# Fitting a minibinder to an oxidoreductase

The target is an oxidoreductase from Pseudomonadota, possibly a single domain of it, and the starting design is a 66-residue minibinder.

Target sequence: MAYVLGAAGRGNMGQVIAQRFAEEGATVAVGGRHPEELEWLAGEIGGMAVTCDITKMEDIKSSIGAIMDAHGKIDIAVNATGLGLLAQFEETTEDELNMMMDLQFKGPYQWMQVLVGVMSDPSSIIQISSATATILVGNHHAYIGTKAGIDHVVRGVADEYGAKGIRVNSISPG

Starting design: QSSAAINRAILKALKKELPEDDGDVDVVVDFDTNTFYLSSSDDDDDDDILRVLVKVLEKIVRPFLR

This is the structural model for those sequences.
Amino acid sequence: MAYVLGAAGRGNMGQVIAQRFAEEGATVAVGGRHPEELEWLAGEIGGMAVTCDITKMEDIKSSIGAIMDAHGKIDIAVNATGLGLLAQFEETTEDELNMMMDLQFKGPYQWMQVLVGVMSDPSSIIQISSATATILVGNHHAYIGTKAGIDHVVRGVADEYGAKGIRVNSISPG
Amino acid sequence: QSSAAINRAILKALKKELPEDDGDVDVVVDFDTNTFYLSSSDDDDDDDILRVLVKVLEKIVRPFLR
């Protein structure tokens, strides 16, 4: 059972990952903020759709709960959510910074926090640290900061939960 | 088996496939931080980076599918 979060955008990285997992024979739950797009993708791959805004703890809990109710386990969890931010350092607004902190740090932290409570030996959590659609050029200080922060959290969770058979890795396209 | 040992095996398997896939995408693993770094020398290789990322994920996932 694989949970792929960030799969609600047509042709995005999350959808590509979910489709490839299904082609390899995985049962896939697809998550994100746009229910109609998720239901379409779930129909295409014979999977399950769960609504989840990663910035909301109640969505994190309800999506994981729905998967556990339907399938009894999560073997693999991939976080493919994210947005790049291209902004000059002096022009990064407070709202942009808050959005980066919520989407890129707080959300992934809490998502992993709930997952380690229900996952067991063997299992794997994968954090995708950047979205390829936004890797172009220029000033990315807030984005890079949240990426570095969450990658260090990944290291800590991997060290703490490895003995429980939960592996945690980052993939950093770059 | 340690996470580092598993990641070493994944990296070895990827290194055998990547030269045949015509990609200039390099994969480096920091075994202490459990991070797979994907890099390209060519700025317009975003499709190649995505293809290699999917291959990494397939290697991680495949043991769960048998």

The binder lays its second strand, around positions 34 to 38, alongside the target's Ser170, Ser172 and Gly174, joined by backbone hydrogen bonds. Its second helix covers a largely hydrophobic surface that includes the target's Met13, Ile17, Phe21, Ile76, Ile126 and Ile171. Its first helix reaches the target's Arg167 and Asn169.

Every structure and effect here comes from computational prediction, not measurement. Each round makes replacements in the reference, the best binder so far, and is compared with it.

## 1. Positions 56 and 64

With methionine in place of both Val56 and Phe64, would the binder be expected to bind more strongly?

Prediction: No, binding would weaken. In the reference, Val56 touches the target's Ile171, while Phe64 rests against its Asp75, Ile76 and Pro122 to Ser124. The variant has no reliable placement, so neither methionine's contacts can be read. The reference stays.

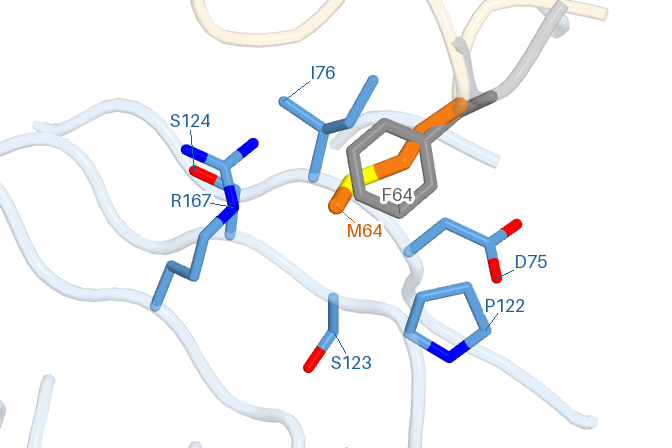
Methionine in place of Phe64 near the target's Ile76 and Pro122 to Ser124, with the old side chain gray, the new one orange and target residues blue. The close-ups each come from a single predicted structure, whose polar contacts are dashed; the text follows the consensus of the predictions, so the two can differ.

## 2. Positions 7 and 50

Are leucine in place of Asn7 and phenylalanine in place of Leu50 likely to hurt the interaction?

Prediction: Yes, badly, and the binder's position becomes uncertain. Asn7 hydrogen-bonds to the target's Arg167 and Asn169, which a leucine side chain cannot do. Leu50 meets the target's Met13, where a rigid ring may fit poorly. Either could be responsible, and neither is kept.

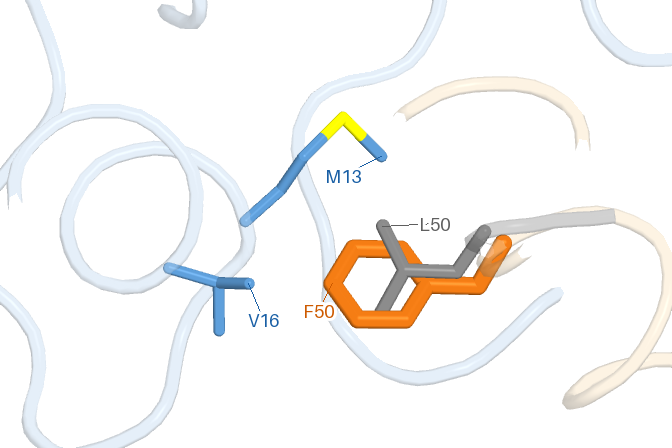
Phenylalanine in place of Leu50, beside the target's Met13 and Val16.

## 3. Position 36

Is the variant with asparagine in place of Phe36 predicted to bind more strongly?

Prediction: No, it appears to bind far more weakly. Phe36 pairs its backbone with the target's Ser170 and Ser172 and sets its ring against Asn169 and Ile171. Small, polar asparagine probably cannot supply that cover, and no dependable pose emerges. Phe36 stays.

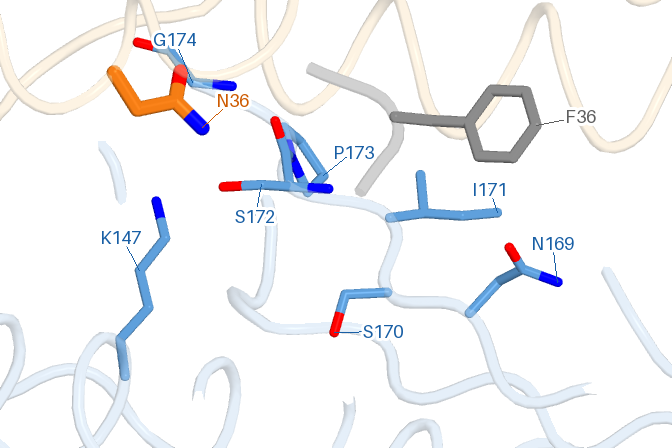
Asparagine in place of Phe36, laid onto the earlier design's pose beside the target's Asn169 to Ser172.

## 4. Positions 7 and 36

If the binder carried glycine in place of Asn7 and leucine in place of Phe36, would predicted binding strengthen?

Prediction: No, it would weaken sharply. Glycine has no side chain to reach the target's Arg167 and Asn169, and it tends to loosen helices. Leucine keeps position 36 hydrophobic but is smaller than the ring. With no trustworthy pose, the two effects cannot be separated, and both replacements are dropped.

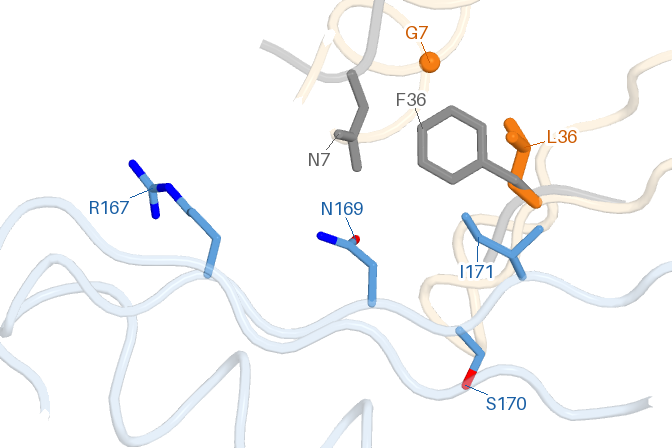
Leucine in place of Phe36 and glycine in place of Asn7, with the target's Arg167, Asn169 and Ile171.

## 5. Position 58

Is valine in place of Glu58 likely to hurt the interaction?

Prediction: No, it probably stays about the same. Glu58 forms a salt bridge with the target's Arg20 but also sits near the like-charged Glu24. Valine touches both without a charge, so losing an attraction and a repulsion may roughly cancel. The reference is unchanged.

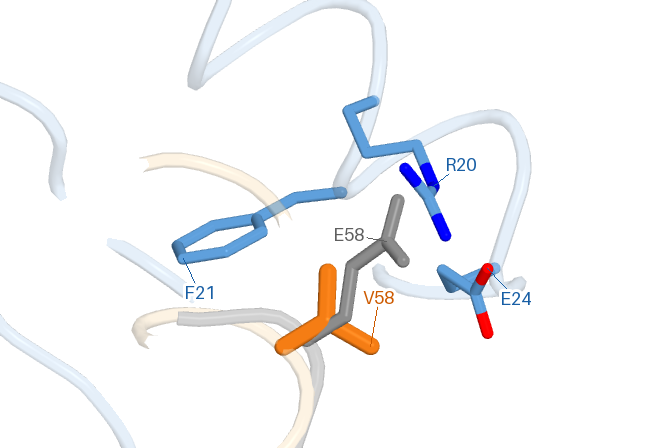
Valine in place of Glu58, next to the target's Arg20, Phe21 and Glu24.

## 6. Position 56

Does methionine in place of Val56, on its own, make for stronger predicted binding?

Prediction: No, binding appears weaker, and the pose is uncertain. Compact valine sits against the target's Ile171, where there may be little room for a longer chain. This replacement could by itself account for the loss in round 1. Val56 stays.

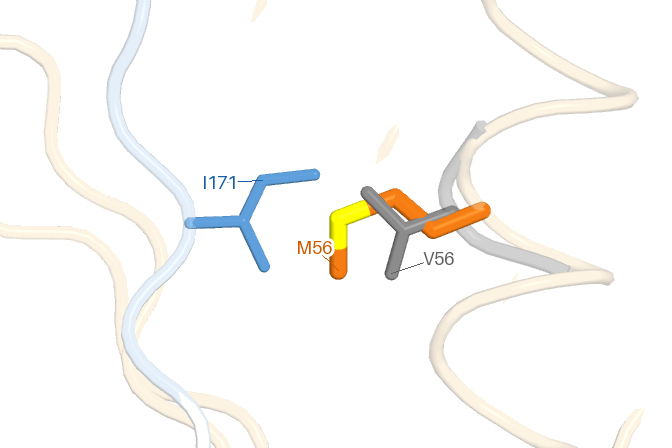
Methionine in place of Val56, beside the target's Ile171.

## 7. Positions 31 and 50

With tyrosine in place of Phe31 and arginine in place of Leu50, would modelled binding get stronger?

Prediction: Yes, it would. Phe31, in a loop, has no lasting target contact, whereas Tyr31 hydrogen-bonds through its backbone to the target's Arg155. Arg50 keeps leucine's contact with the target's Met13 and adds a hydrogen bond to the backbone of Gly11. Arginine's long stem and polar tip plausibly suit this spot, though the credit belongs to the pair. Both enter the reference.

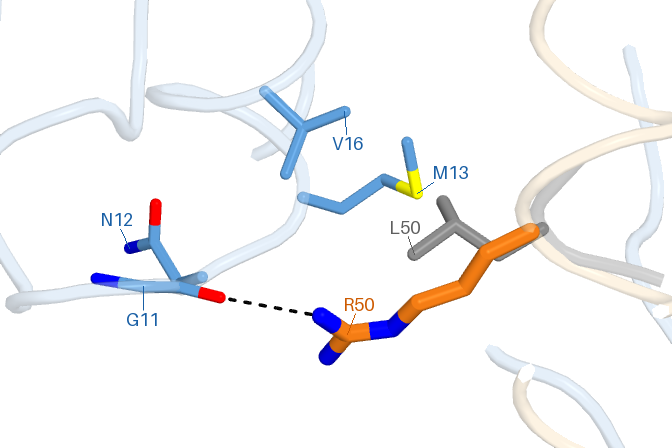
Arginine in place of Leu50, with the target's Gly11, Asn12, Met13 and Val16.

## 8. Positions 34 and 53

Should we expect leucine in place of Asn34 and isoleucine in place of Leu53 to hurt the interaction?

Prediction: Yes, severely, with no clear binding position left. Asn34 hydrogen-bonds to the backbone of the target's Val168, which leucine's side chain cannot do. Leu53 nestles among the target's Met13, Ile128, Ile171 and Pro173, where isoleucine's earlier branch may fit awkwardly. Either could matter, and neither is kept.

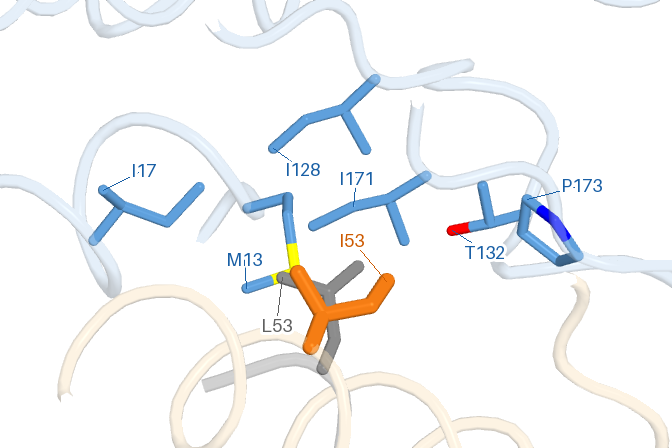
Isoleucine in place of Leu53, among the target's Met13, Ile128, Ile171 and Pro173.

## 9. Positions 58 and 64

Is the variant with valine in place of Glu58 and leucine in place of Phe64 predicted to bind more strongly?

Prediction: Yes, it appears to. Val58 still touches the target's Arg20, with the salt bridge and the repulsion from Glu24 both gone. Leu64 meets the same target residues as the ring did, Ile76 and Pro122 to Ser124. Elsewhere, the binder's Leu57 gains the target's Val78, while Tyr31 loses its hydrogen bond.

Valine alone made little difference in round 5, which hints at leucine or the combination, but that was on an earlier reference. Both replacements carry forward.

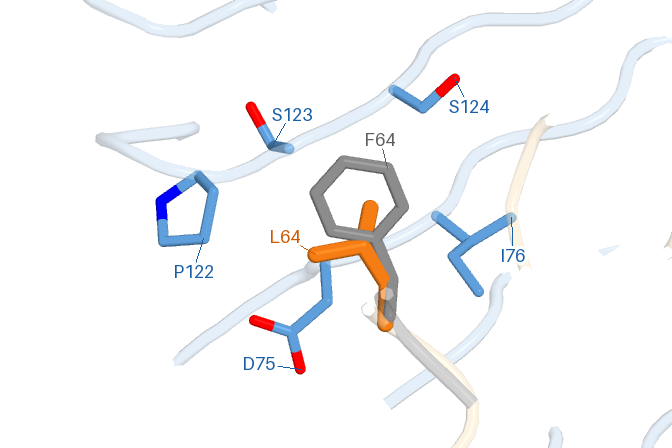
Leucine in place of Phe64, against the target's Ile76 and Pro122 to Ser124.

## 10. Position 38

If the binder carried valine in place of Leu38, would computed binding strengthen?

Prediction: Yes, it would get stronger. Valine keeps the backbone hydrogen bonds to the target's Ser172 and Gly174 but gives up leucine's contacts with Ile171 and Pro173. The binder's Leu53 also loses Pro173, so contacts do not explain the gain. Valine's preference for strands may steady the pairing. Val38 joins the reference.

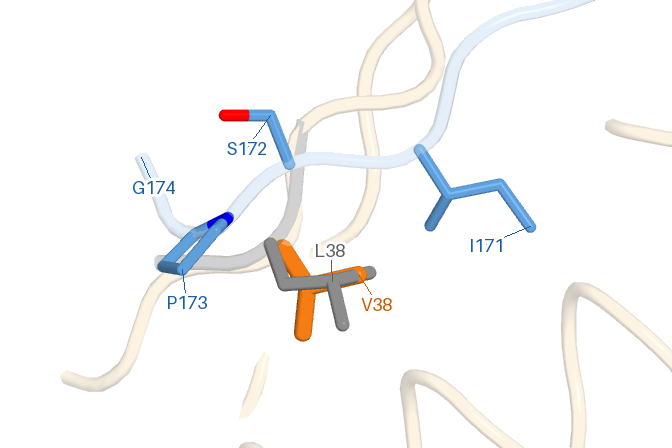
Valine in place of Leu38, alongside the target's Ile171 to Gly174.

## 11. Positions 33 and 34

Are tyrosine in place of Thr33 and glutamine in place of Asn34 likely to hurt the interaction?

Prediction: Yes, they probably do. Thr33 rests against the target's Asp151 and His152, while tyrosine leaves both and only grazes Asn169. Gln34 keeps asparagine's hydrogen bonds to the target's Val168 and Ser170, adds one to Asn169 and touches Arg155. The lost loop contacts may outweigh those additions, but neither replacement is isolated here. The reference stands.

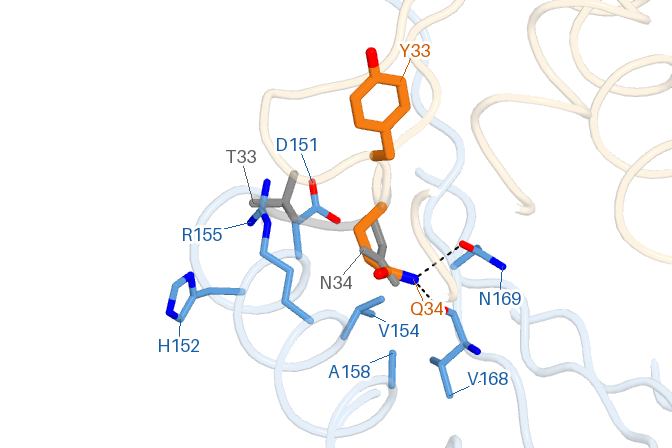
Glutamine in place of Asn34 and tyrosine in place of Thr33, near the target's Asp151, His152, Arg155, Val168 and Asn169.

## 12. Positions 60 and 66

Do arginine in place of Ile60 and methionine in place of Arg66 give stronger predicted binding?

Prediction: No, binding appears much weaker, and the binder cannot be placed with confidence. Ile60 lies against the target's Ile171, while Arg66 has no consistent partner. A charge on that hydrophobic surface is the likelier cause, although the pair does not prove it. Both are discarded.

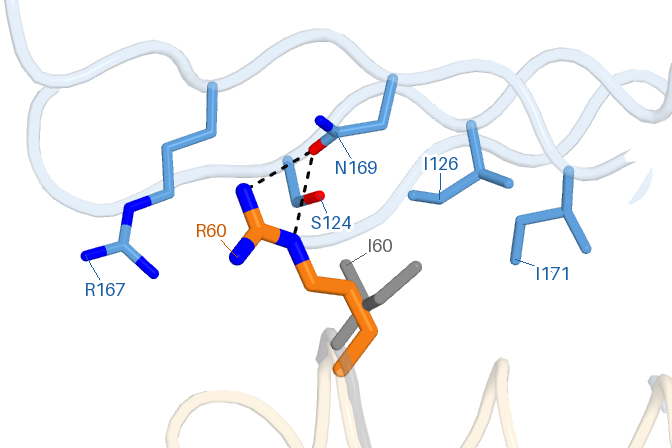
Arginine in place of Ile60, near the target's Ile126, Arg167 and Ile171.

## 13. Positions 54 and 58

With alanine in place of Val54 and leucine in place of Val58, would the binder be expected to hold on more tightly?

Prediction: No, binding would weaken greatly. Both valines touch the target's Arg20. Ala54 loses that contact and just brushes Val16, while Leu58 spreads across the target's Arg20, Phe21 and Glu24. The binder's Val56 also loses the target's Ile171, so shifting bulk along the helix may change how it sits. The valines stay.

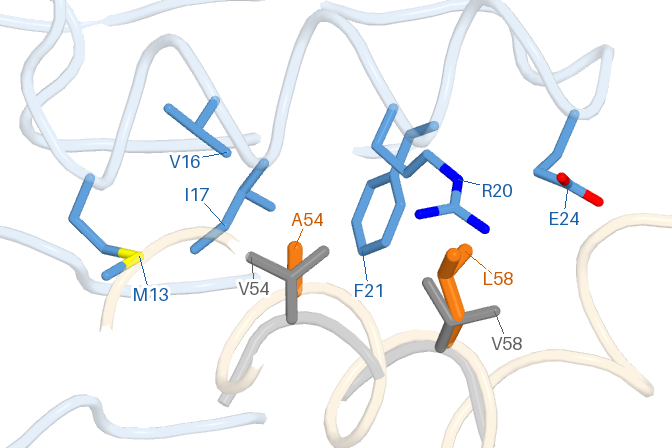
Leucine in place of Val58 and alanine in place of Val54, facing the target's Val16, Arg20, Phe21 and Glu24.

## 14. Positions 36 and 62

Are isoleucine in place of Phe36 and isoleucine in place of Arg62 likely to harm the interaction?

Prediction: Yes, considerably, and no convincing pose remains. The variant gives up the ring against the target's Asn169 and Ile171. It also removes Arg62, which forms a salt bridge with the target's Glu24 while lying near the like-charged Arg20. The result echoes earlier losses of Phe36, but position 62 may contribute. Neither replacement is kept.

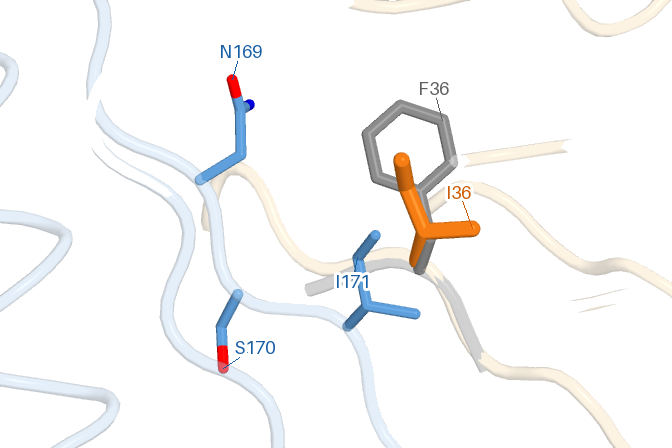
Isoleucine in place of Phe36, beside the target's Asn169, Ser170 and Ile171.

## 15. Positions 35 and 49

Is the variant with leucine in place of Thr35 and threonine in place of Ile49 predicted to bind more strongly?

Prediction: No, it appears far weaker. Leu35 extends threonine's contact with the target's Ser170 to Ile171 and Ser172, and Thr49 still touches the target's Pro173. The contacts offer no clear explanation. Leucine may suit the strand less well, or polar threonine may be a poorer partner for proline. The reference holds.

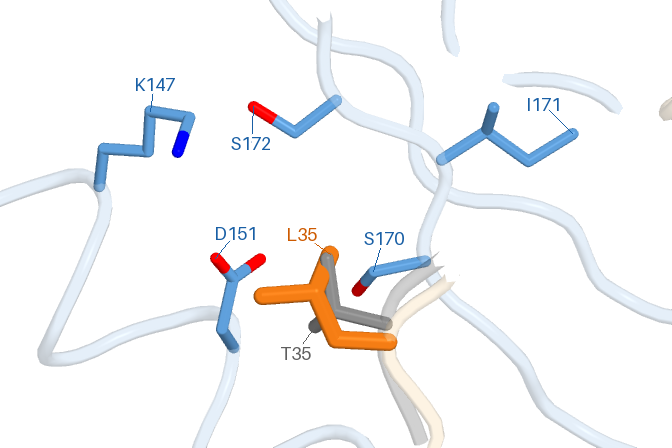
Leucine in place of Thr35, near the target's Ser170, Ile171 and Ser172.

## 16. Positions 1 and 34

If the binder carried glutamate in place of Gln1 and glutamine in place of Asn34, would predicted binding strengthen?

Prediction: No, it would weaken. Position 1 makes no steady contact either way. Gln34 keeps its backbone pairing with the target's Ser170 but loses Val168 and Asn169, and the binder's Phe36 also loses Asn169. Glutamine had kept those partners in round 11, so its extra length may make it a less dependable fit. Both replacements are dropped.

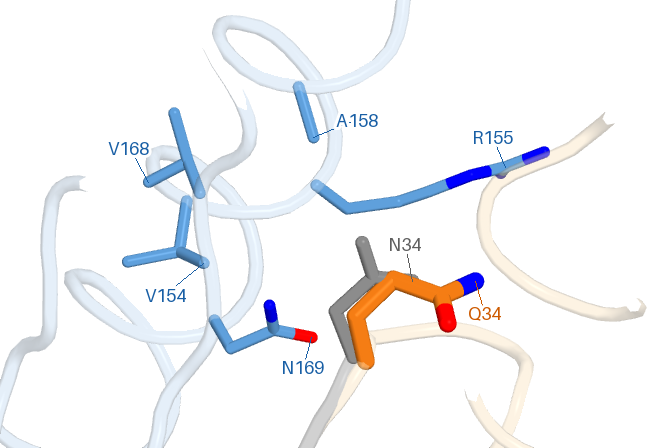
Glutamine in place of Asn34, with the target's Arg155, Val168 and Asn169.

## 17. Position 65

Is tyrosine in place of Leu65 likely to hurt the interaction?

Prediction: Yes, it likely does. Leu65, at the end of the second helix, touches the target's Phe21, Glu24 and Ile76. Tyrosine keeps the last two but loses Phe21, suggesting that its flat ring cannot tuck in as leucine does. Leu65 stays.

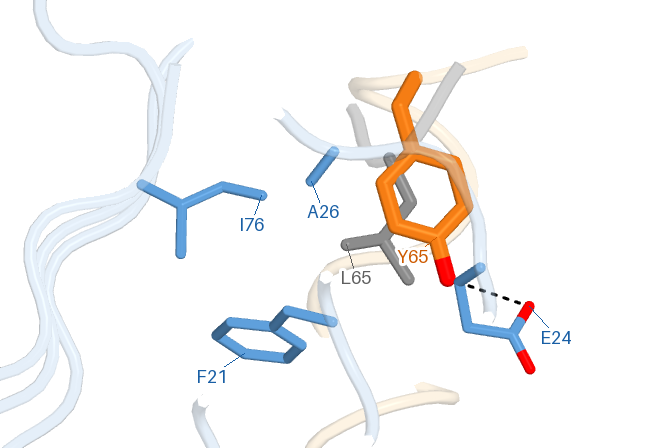
Tyrosine in place of Leu65, near the target's Phe21, Glu24 and Ile76.

## 18. Positions 39 and 57

Do arginine in place of Ser39 and alanine in place of Leu57 give stronger predicted binding?

Prediction: Yes, they appear to. Arg39 makes fuller contact with the target's Gly174 than serine does. Leu57 reaches the target's Ile17, Phe21, Val78, Ile126 and Ile171, a patch that alanine only skims.

Its binder neighbors gain, however: Leu53 meets the target's Pro173, Val54 its Val16 and Val58 its Phe21. A smaller side chain may let the helix settle closer, though arginine's share is unknown. Both carry forward.

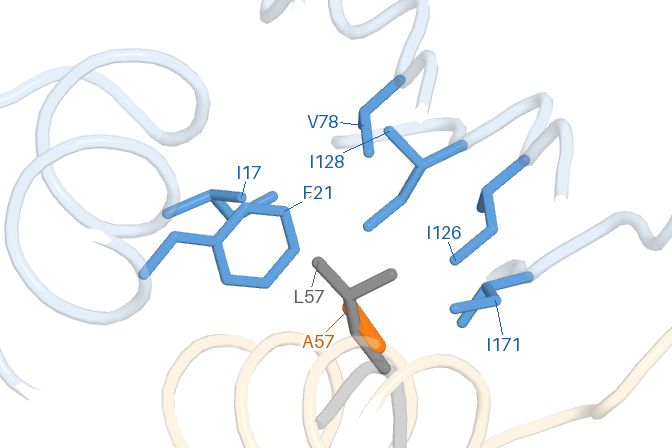
Alanine in place of Leu57, facing the target's Ile17, Phe21, Val78, Ile126 and Ile171.

## 19. Position 60

With leucine in place of Ile60, would modelled binding get stronger?

Prediction: No, it would stay about the same. Leucine keeps the contacts with the target's Ile126 and Ile171, and adds Asn169 and a backbone hydrogen bond to Arg167. The binder's Phe36 loses Asn169, perhaps offsetting those gains. Ile60 stays.

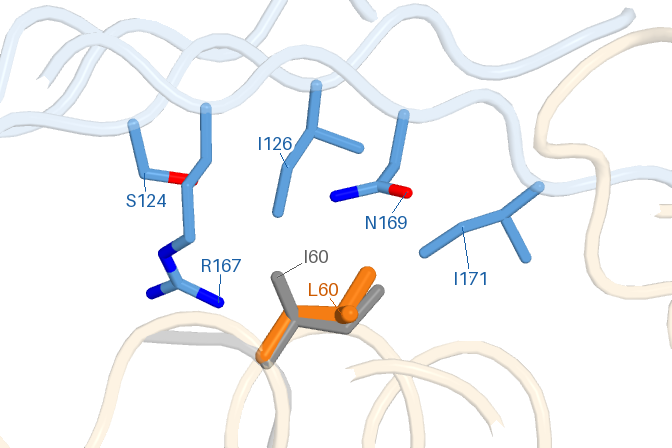
Leucine in place of Ile60, with the target's Ile126, Arg167, Asn169 and Ile171.

## The final design

The best design is the reference from round 18, carrying Tyr31, Val38, Arg39, Arg50, Ala57, Val58 and Leu64. It is predicted to bind far better than the start, with a confidently modelled interface.

Final sequence: QSSAAINRAILKALKKELPEDDGDVDVVVDYDTNTFYVRSSDDDDDDDIRRVLVKVAVKIVRPLLR

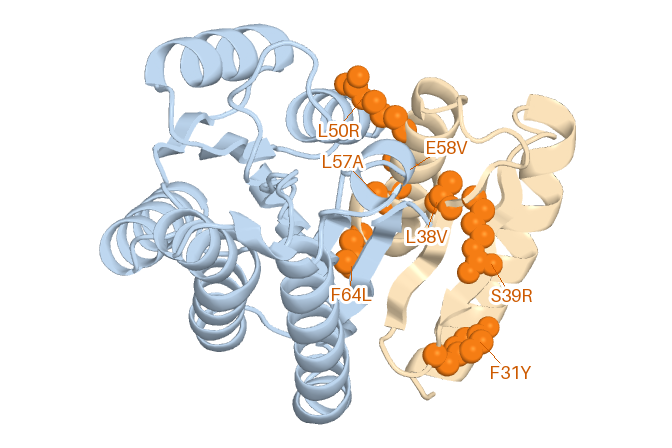
The whole final complex, with the target pale blue, the binder pale orange and side chains that differ from the start as orange spheres.

## What this target wants

The predictions favor a binder strand paired with the target's Ser170, Ser172 and Gly174, with phenylalanine at position 36 and valine at 38. Every variant lacking that ring fares much worse. They also lean toward keeping the binder's polar Asn7, Thr33, Asn34 and Thr35, though each changes only in company.

Along the second helix, they favor modest aliphatic side chains: leucine at 53, 64 and 65, valine at 54, 56 and 58, and isoleucine or leucine at 60. Alanine at 57 and arginine at 39 do well together, as do tyrosine at 31 and arginine at 50, which reaches the backbone of the target's Gly11.

They argue against methionine at 56, tyrosine at 65 and probably a charge at 60. Extra contacts alone are a poor guide here, where a smaller side chain can improve predicted binding.